User: What surface does this small binder cover on its target, a Micrococcaceae protein of the polyketide cyclase / dehydrase and lipid transport family?

Target, possibly one domain of the protein: MPTIEESILIHKTPQEVFDYVTAPSSPPEWDTAIIDYRQDDVVPHVGSRSTGTTKVLGRRIEWTVEVREYDPPHRIVSRSVQSPLQFTVAFSTKAQEGGTLFTVRLETESGLGGVFGRIADPLVAAAYARSTRANLETLAEILTEHEK

Starting binder: DEERRRLERRVRSFTAKFVNVIDVLAESRRRVRRRGGGSEDSEEELEELVAFAEEMEKFFLKNVYDTTGGQDPELIRMAEEVARRQRERFLNA

Predicted starting complex, target first:
Amino acid sequence: MPTIEESILIHKTPQEVFDYVTAPSSPPEWDTAIIDYRQDDVVPHVGSRSTGTTKVLGRRIEWTVEVREYDPPHRIVSRSVQSPLQFTVAFSTKAQEGGTLFTVRLETESGLGGVFGRIADPLVAAAYARSTRANLETLAEILTEHEK
Amino acid sequence: DEERRRLERRVRSFTAKFVNVIDVLAESRRRVRRRGGGSEDSEEELEELVAFAEEMEKFFLKNVYDTTGGQDPELIRMAEEVARRQRERFLNA
């Protein structure tokens, strides 16, 4: 089962980071592969749903996720309830010296190769990990943009 | 001003993602060539890697063009140069 986990230090409090990443408008701003995003609730809770489309590696993946854990400002976990590829995504924060360590963890239940043809799952997973890293760098820029 | 910064951030993100994907594919190409030298399975795998890299290049350039609305010749030129350099790196891997 492929697992991708990436972290970045952001010079903001855990609450500031968590509020932004759970806000209805934020996901397409920092994860540039997401389009058509809609979050049902302004402030999430367990059971809240979001829908969207991810344009990944030339493919459009339409998904619906449901929040399974919600522990602000520390953690939110969402799981796909409708998607061609079943996944669980977790955002977590940990206070650290100088800010917040923000972590994204993505777990998929089936191999990725079927969605991307004959490209091996480890290769797709490696590409996704680096893309997730790029998203986190964008997020950090957004959150610290006005402090410069 | 803020729209310009947002636009540049998005293009940097697309660029970073593209560069990263091509780097992964280039390493895979090197690995396959070391392993399989001349076998039918190796040649087919190499062809698939080339086709995938070409798709990623097209996807990258389309994202930049769509994001700029075709209205930013400097950002488009920079993206095209990145694509050219990454293609060379991949093919020489």
């Amino acid at each position: 089962m492929p697992t991708i986990e990436e972290s970045i230090l952001i010079h903001k409090t855990p609450q500031e980071v968590f509020d932004y990443v759970t806000a209805p408008s934020s996901p397409p701003e920092w994860d540039t592969a997401i389009i058509d995003y809609r979050q049902d609730d302004v402030v999430p809770h367990v059971g809240s749903r979001s829908t969207g489309t991810t344009k990944v590696l030339g493919r459009r993946i339409e998904w619906t996720v449901e929040v399974r854990e919600y522990d602000p400002p520390h953690r939110i976990v969402s799981r796909s309830v409708q998607s061609p590829l079943q996944f669980t995504v977790a955002f977590s924060t940990k206070a650290q010296e100088g800010g917040t360590l923000f972590t994204v963890r993505l777990e998929t239940e089936s191999g990725l190769g079927g969605v991307f043809g004959r490209i091996a799952d480890p290769l797709v997973a490696a590409a996704y990990a680096r893309s997730t890293r790029a998203n986190l760098e964008t997020l950090a820029e957004i959150l610290t943009e006005h402090e410069k | 001003d803020e729209e310009r910064r947002r636009l540049e951030r998005r293009v940097r993100s697309f660029t970073a993602k593209f560069v990263n994907v091509i780097d992964v594919l280039a390493e895979s190409r090197r690995r396959v060539r070391r392993r399989g030298g001349g076998s039918e399975d190796s040649e087919e795998e190499l062809e698939e890697l080339v086709a995938f890299a070409e798709e990623m290049e097209k996807f990258f350039l389309k994202n930049v063009y769509d994001t700029t609305g075709g209205q930013d010749p400097e950002l488009i030129r920079m993206a095209e140069e990145v694509a050219r350099r990454q293609r060379e790196r991949f093919l020489n891997a």

Reply: It covers a long target helix running through L123, R130 and E141, together with nearby stretches around T32, L57 and R118. The binder's first helix lies along the long helix and T32, while its second faces L57 and R118. All structures and binding effects here are predictions, and none has been measured.

User: How does the binder fare with E44->M/E48->G?

Reply: This candidate ranks far worse, so the starting design remains the current lead. Both glutamates, on the second helix, form salt bridges with the target's R118. M44 still rests against that arginine, but G48 has no stable contact, and the binder's E55 also loses its bridge to target R59. Lost charge pairing or glycine's tendency to loosen a helix could be responsible.

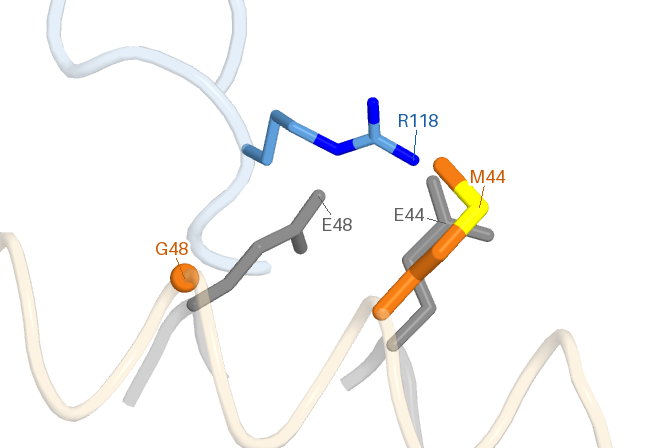
E44->M/E48->G beside target R118, with old side chains gray, new ones orange and target residues blue. In every panel, a dashed line is a polar contact in that particular model; the text goes by what most predictions agree on, which may be fewer bonds.

User: What about F59->T, further along that helix?

Reply: It ranks better and becomes the current lead. The phenylalanine lies against target K55 and G58, whereas the smaller threonine makes no lasting contact. Elsewhere, the binder's V21, L25 and E27 pick up target L57, I119 and L123, while K17 and V24 give up some packing. The gain may come from this resettling, since threonine itself adds nothing evident.

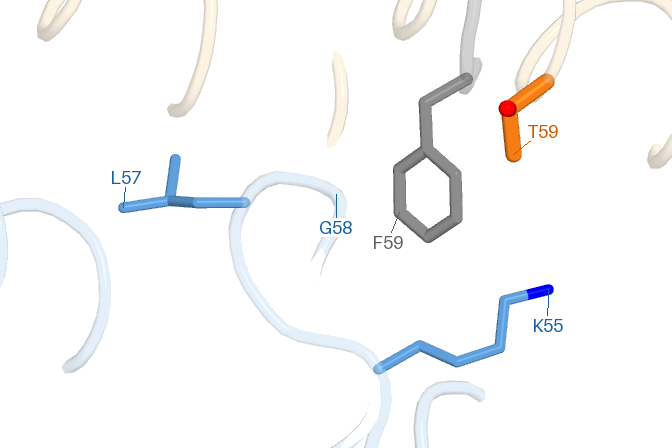
F59->T with target K55, L57 and G58.

User: And R9->H in the first helix?

Reply: The ranking falls a long way, and the substitution is dropped. R9 lays its long side chain against target E141 and I142 and pairs its charge with E145. With histidine, the binder has no reliably predicted placement. A shorter, mostly neutral side chain probably cannot supply both the packing and the salt bridge.

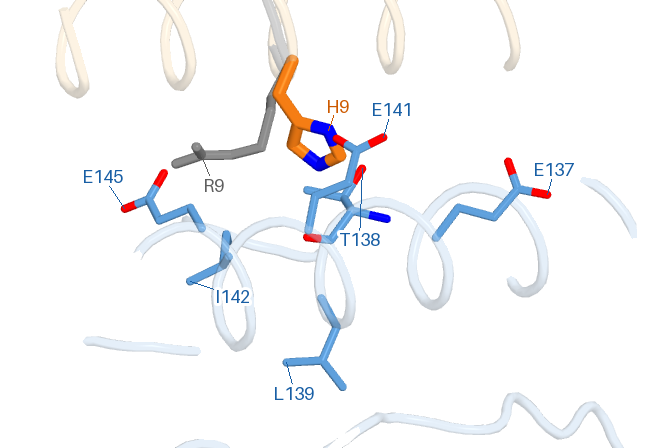
R9->H laid onto the earlier design's pose, with target residues including E141, I142 and E145.

User: What does R10->T do next door?

Reply: It ranks far worse, leaving the current lead unchanged. Here R10 only grazes target P28, E29 and T32, yet with threonine the binder's position becomes uncertain. Such light contacts do not explain so large a drop.

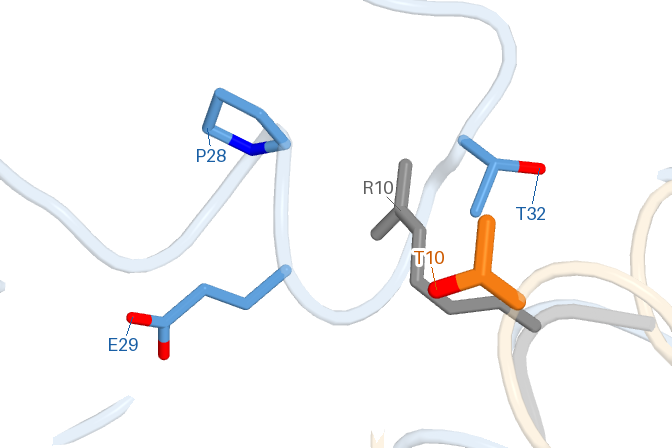
R10->T near target P28, E29 and T32.

User: How about R12->L/N20->Q?

Reply: The pair ranks much worse and is discarded. In the current lead, R12 forms a salt bridge with target E141, and N20 sits against target R130. The candidate has no dependable docking arrangement. Leucine cannot pair with a glutamate, which is a plausible cause, but the longer glutamine may contribute too.

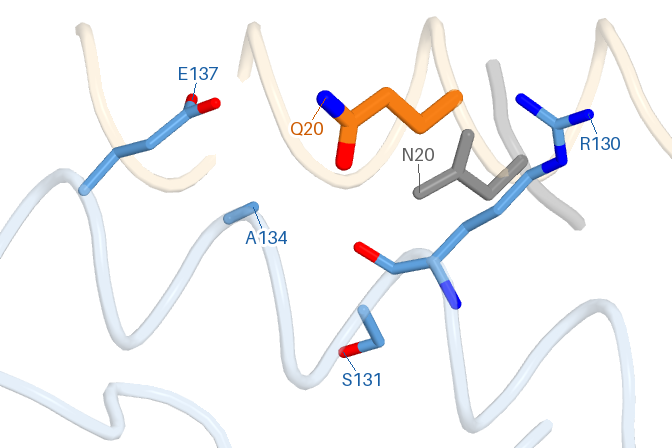
N20->Q with target R130, S131, A134 and E137.

User: What happens with R10->N?

Reply: This also ranks far worse and is set aside. Asparagine replaces the arginine that brushes target P28, E29 and T32, and again no trustworthy placement emerges. This lead seems sensitive to losing R10, for reasons its contacts leave unclear.

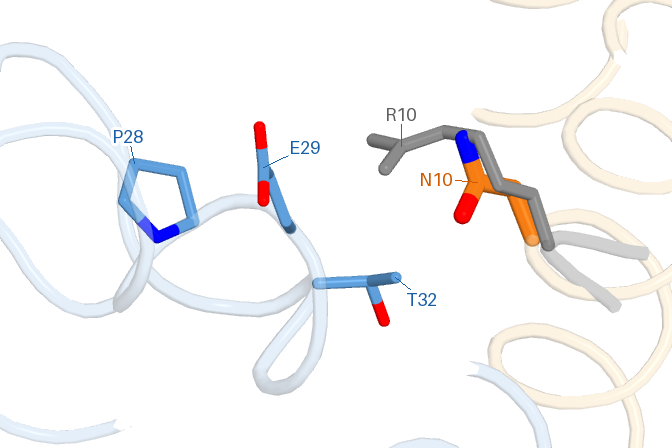
R10->N alongside target P28, E29 and T32.

User: Back on the second helix, what comes of E47->A/E48->A?

Reply: The ranking is about the same, so the current lead stays. Position 47 has no persistent target contact with either side chain. At 48, the salt bridge to target R118 gives way to a faint touch from alanine. That bridge therefore looks dispensable, and its loss alone is unlikely to explain the drop with E44->M/E48->G.

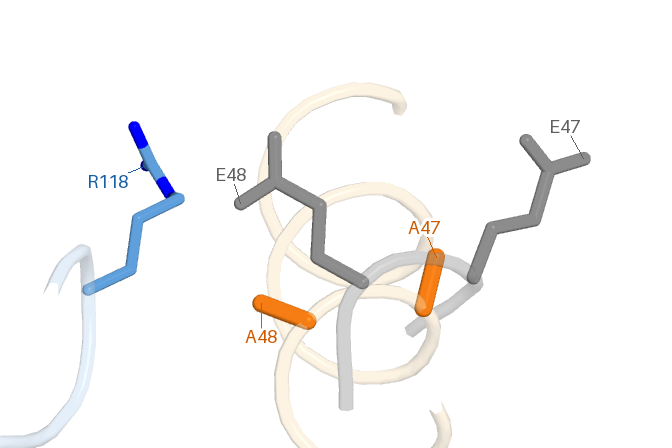
E47->A/E48->A near target R118.

User: And L25->T?

Reply: That candidate ranks better and takes over as the current lead. L25, on the first helix, packs against target I119, while threonine just skims L123. Around it, the binder's K17, V24 and F52 gain packing on target A134, R130 and L123. Some contacts go, including V21 with target L57 and D23's salt bridge to target R130. A smaller side chain may let the helices settle more comfortably against the target.

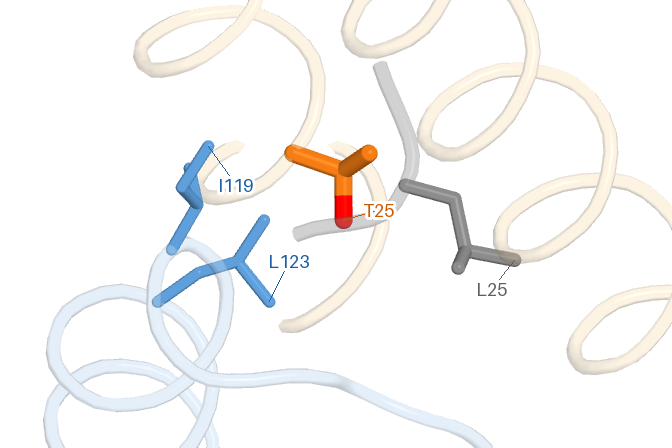
L25->T with target I119 and L123.

User: What does E48->A do alone?

Reply: It leaves the ranking essentially level and is not kept. In this lead, neither glutamate nor alanine at 48 holds a contact with the target, which fits the outcome. The binder's distant R5 loses its salt bridge to target E145, at no apparent cost.

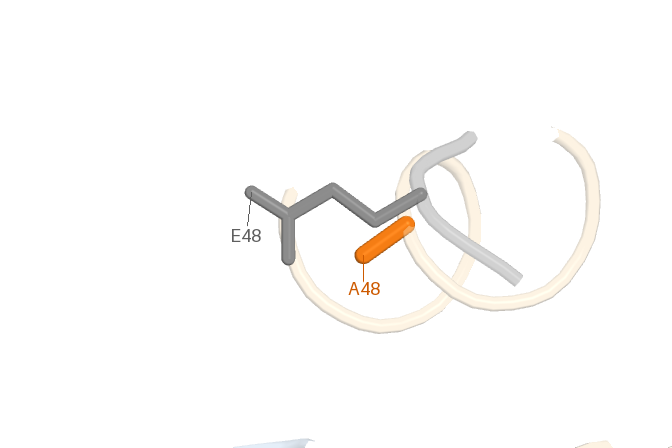
E48->A, with no target residue close enough to draw.

User: And E44->A?

Reply: The candidate ranks on a par with the current lead, which stays. E44 no longer engages the target consistently, and alanine does not either, so there is little interaction to lose.

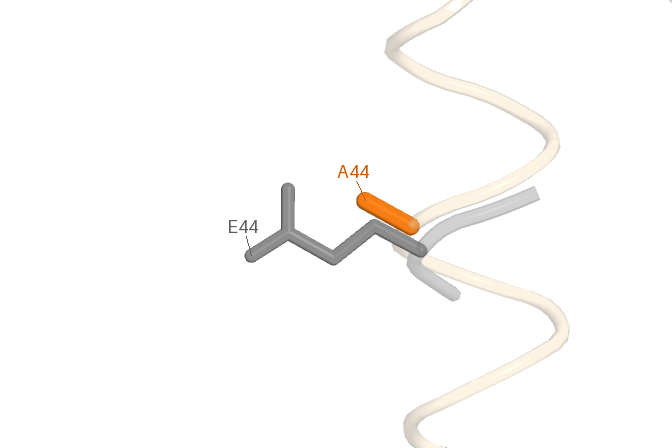
E44->A, with no target residue near enough to show.

User: How does S13->N/T59->F turn out?

Reply: It ranks better, and both substitutions enter the current lead. S13 packs against target T32 and hydrogen bonds to it. Asparagine keeps those contacts, and its longer amide, able to both donate and accept hydrogen bonds, also reaches target N135 and T138. At 59, threonine's light touch on target G58 becomes phenylalanine packing across K55, L57 and G58. The binder's K17 loses its salt bridge to target D31.

Removing F59 helps in the starting design, so it is tempting to credit N13, but neither substitution is tested alone in this setting.

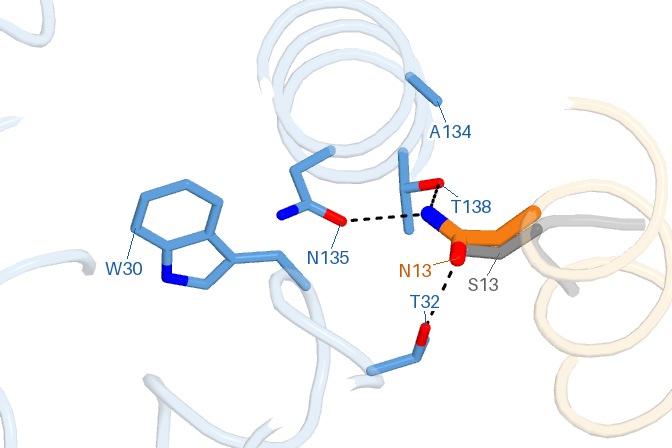
S13->N among target W30, T32, A134, N135 and T138.

User: What about N20->G/M56->Q?

Reply: The ranking improves, making this the current lead. Glycine at 20 keeps only a trace of the asparagine's contact with target R130. On the second helix, glutamine preserves methionine's packing on target L57 and adds a hydrogen bond to its backbone. The binder's K17 and D23 regain salt bridges to target D31 and R130. Glutamine may anchor the L57 loop, and glycine may give R130 room, but their contributions cannot be separated.

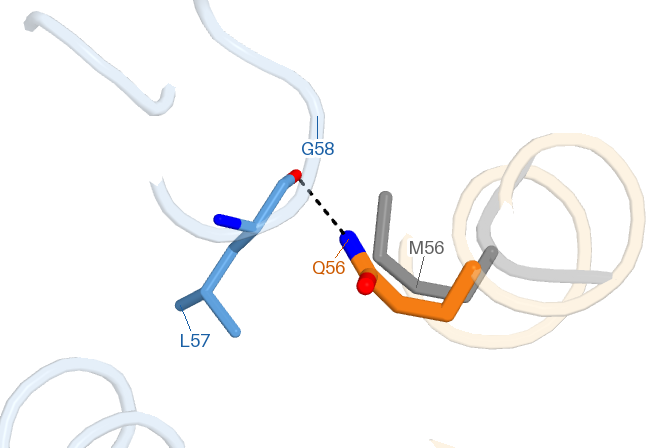
M56->Q beside target L57 and G58.

User: How does R10->N fare on this lead?

Reply: Here it ranks about the same, and R10 is retained. The arginine hydrogen bonds to the backbone of target P28 and packs on T32, whereas asparagine only brushes E29 and T32. The binder's R6 also loses its bridge to target E29. The same substitution is very costly in an earlier lead, so the contacts gained since may make the interface less reliant on R10.

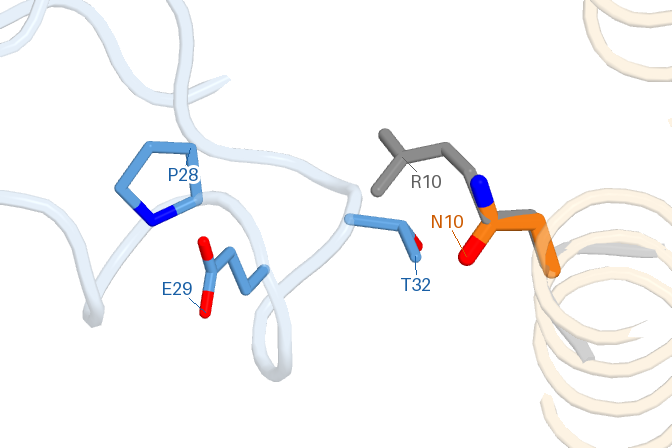
R10->N with target P28, E29 and T32.

User: What is the effect of F14->M?

Reply: There is no real change in rank, and F14 stays. Both side chains pack against target T32, suggesting that a flexible hydrophobic chain can stand in for the ring. Other contacts shuffle: the binder's V21 and F52 gain target L57, N13 trades a backbone hydrogen bond at target A134 for one at T32, and K17 loses contact with both.

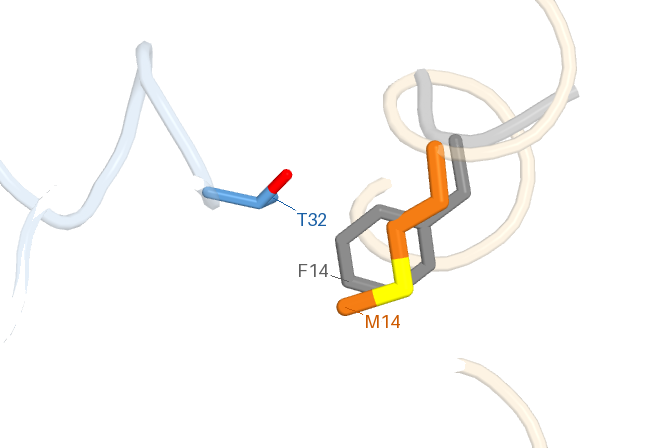
F14->M against target T32.

User: And E55->D?

Reply: It ties, roughly, with the current lead and is not adopted. The binder's glutamate forms a salt bridge with target R59. Aspartate has the same charge but less reach, and merely grazes target L57. The bridge appears to add little, as is common for exposed charge pairs.

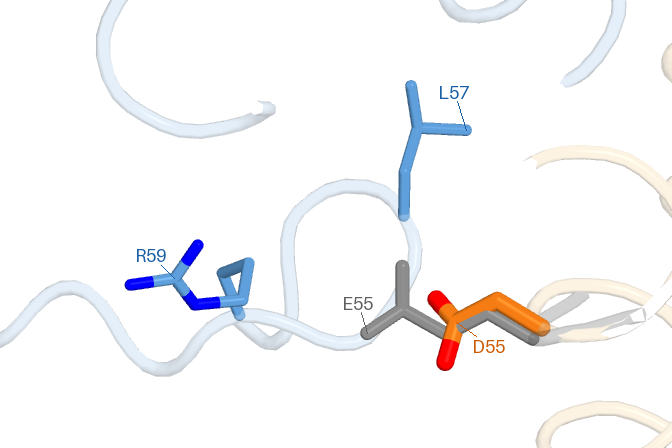
E55->D near target L57 and R59.

User: What does R6->Y give?

Reply: The ranking holds about steady, so R6 remains. Its salt bridge with target E29 disappears, tyrosine finds no stable partner, and the binder's R9 stops packing on target E141. These contacts near the start of the first helix seem to be optional.

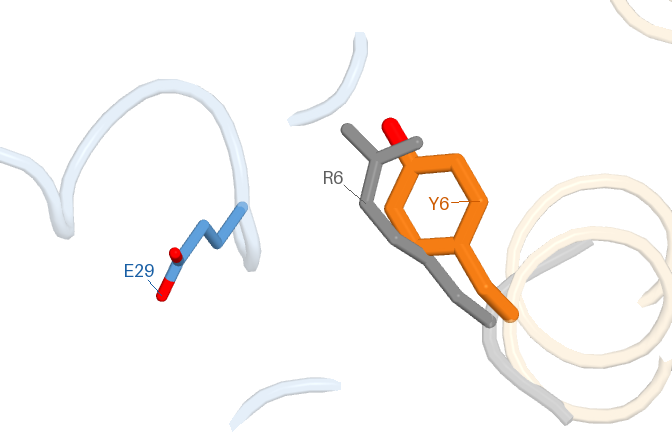
R6->Y beside target E29.

User: How about R9->H/K17->F?

Reply: This candidate ranks far worse, and the current lead stands. H9 still touches target T138 and hydrogen bonds to E141, but lacks arginine's packing on I142 and salt bridge with E145. K17 pairs with target D31 and hydrogen bonds to T32 and N135. Phenylalanine can do neither, and packs against target L57, A127, Y128 and S131.

The whole binder shifts, with R12 and N13 finding new hydrogen bonds while R6 and R10 lose their links to target E29 and P28. Since R9->H alone is very damaging in an earlier lead, the cost of K17->F itself is unknown.

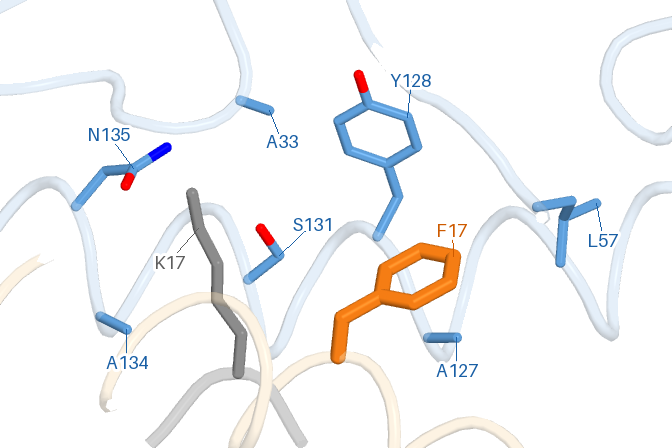
K17->F with target residues including L57, A127, Y128 and S131.

User: Which design is best overall?

Reply: The current lead, carrying S13->N/N20->G/L25->T/M56->Q, with F59 restored. It ranks far better than the start, and its interface is confidently predicted.

Final binder: DEERRRLERRVRNFTAKFVGVIDVTAESRRRVRRRGGGSEDSEEELEELVAFAEEQEKFFLKNVYDTTGGQDPELIRMAEEVARRQRERFLNA

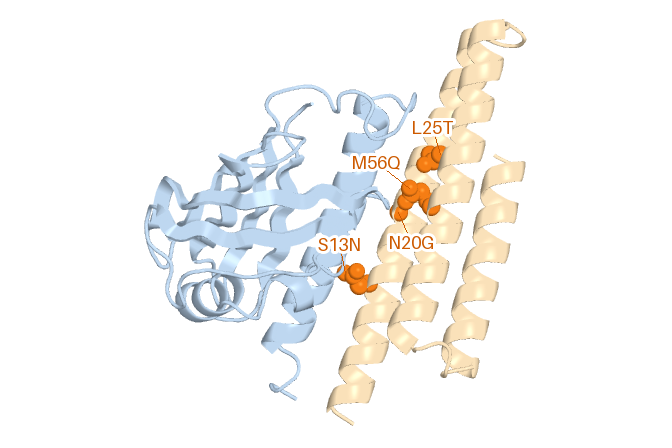
The whole final complex, with the target pale blue, the binder pale orange and side chains that differ from the start as orange spheres.

User: So what does this target want from a binder?

Reply: The predictions favor a first helix with long, positively charged side chains facing the target's acidic residues. The clearest case is R9, lying over target T138, E141 and I142 and reaching E145. R12 opposite target E141 and K17 opposite D31 are also worth keeping, though neither is tested alone. An amide at binder position 13 suits the polar cluster of target T32, N135 and T138, with phenylalanine or methionine at 14 covering T32.

Further along, the binder's V21, V24 and F52 provide hydrophobic cover for target A127, L123 and I119, and the smaller threonine is preferred to leucine at 25. The best design also has glycine at 20 near target R130 and glutamine at 56 reaching the backbone of target L57, a combination supported only as a pair.

Binder positions 6, 44, 47, 48 and 55 each tolerate some substitution, while the effects at 10 and 59 need judging in context. The predictions argue against histidine at 9, against E44->M/E48->G and R12->L/N20->Q, and against shortening R10 unless the rest of the interface is well established.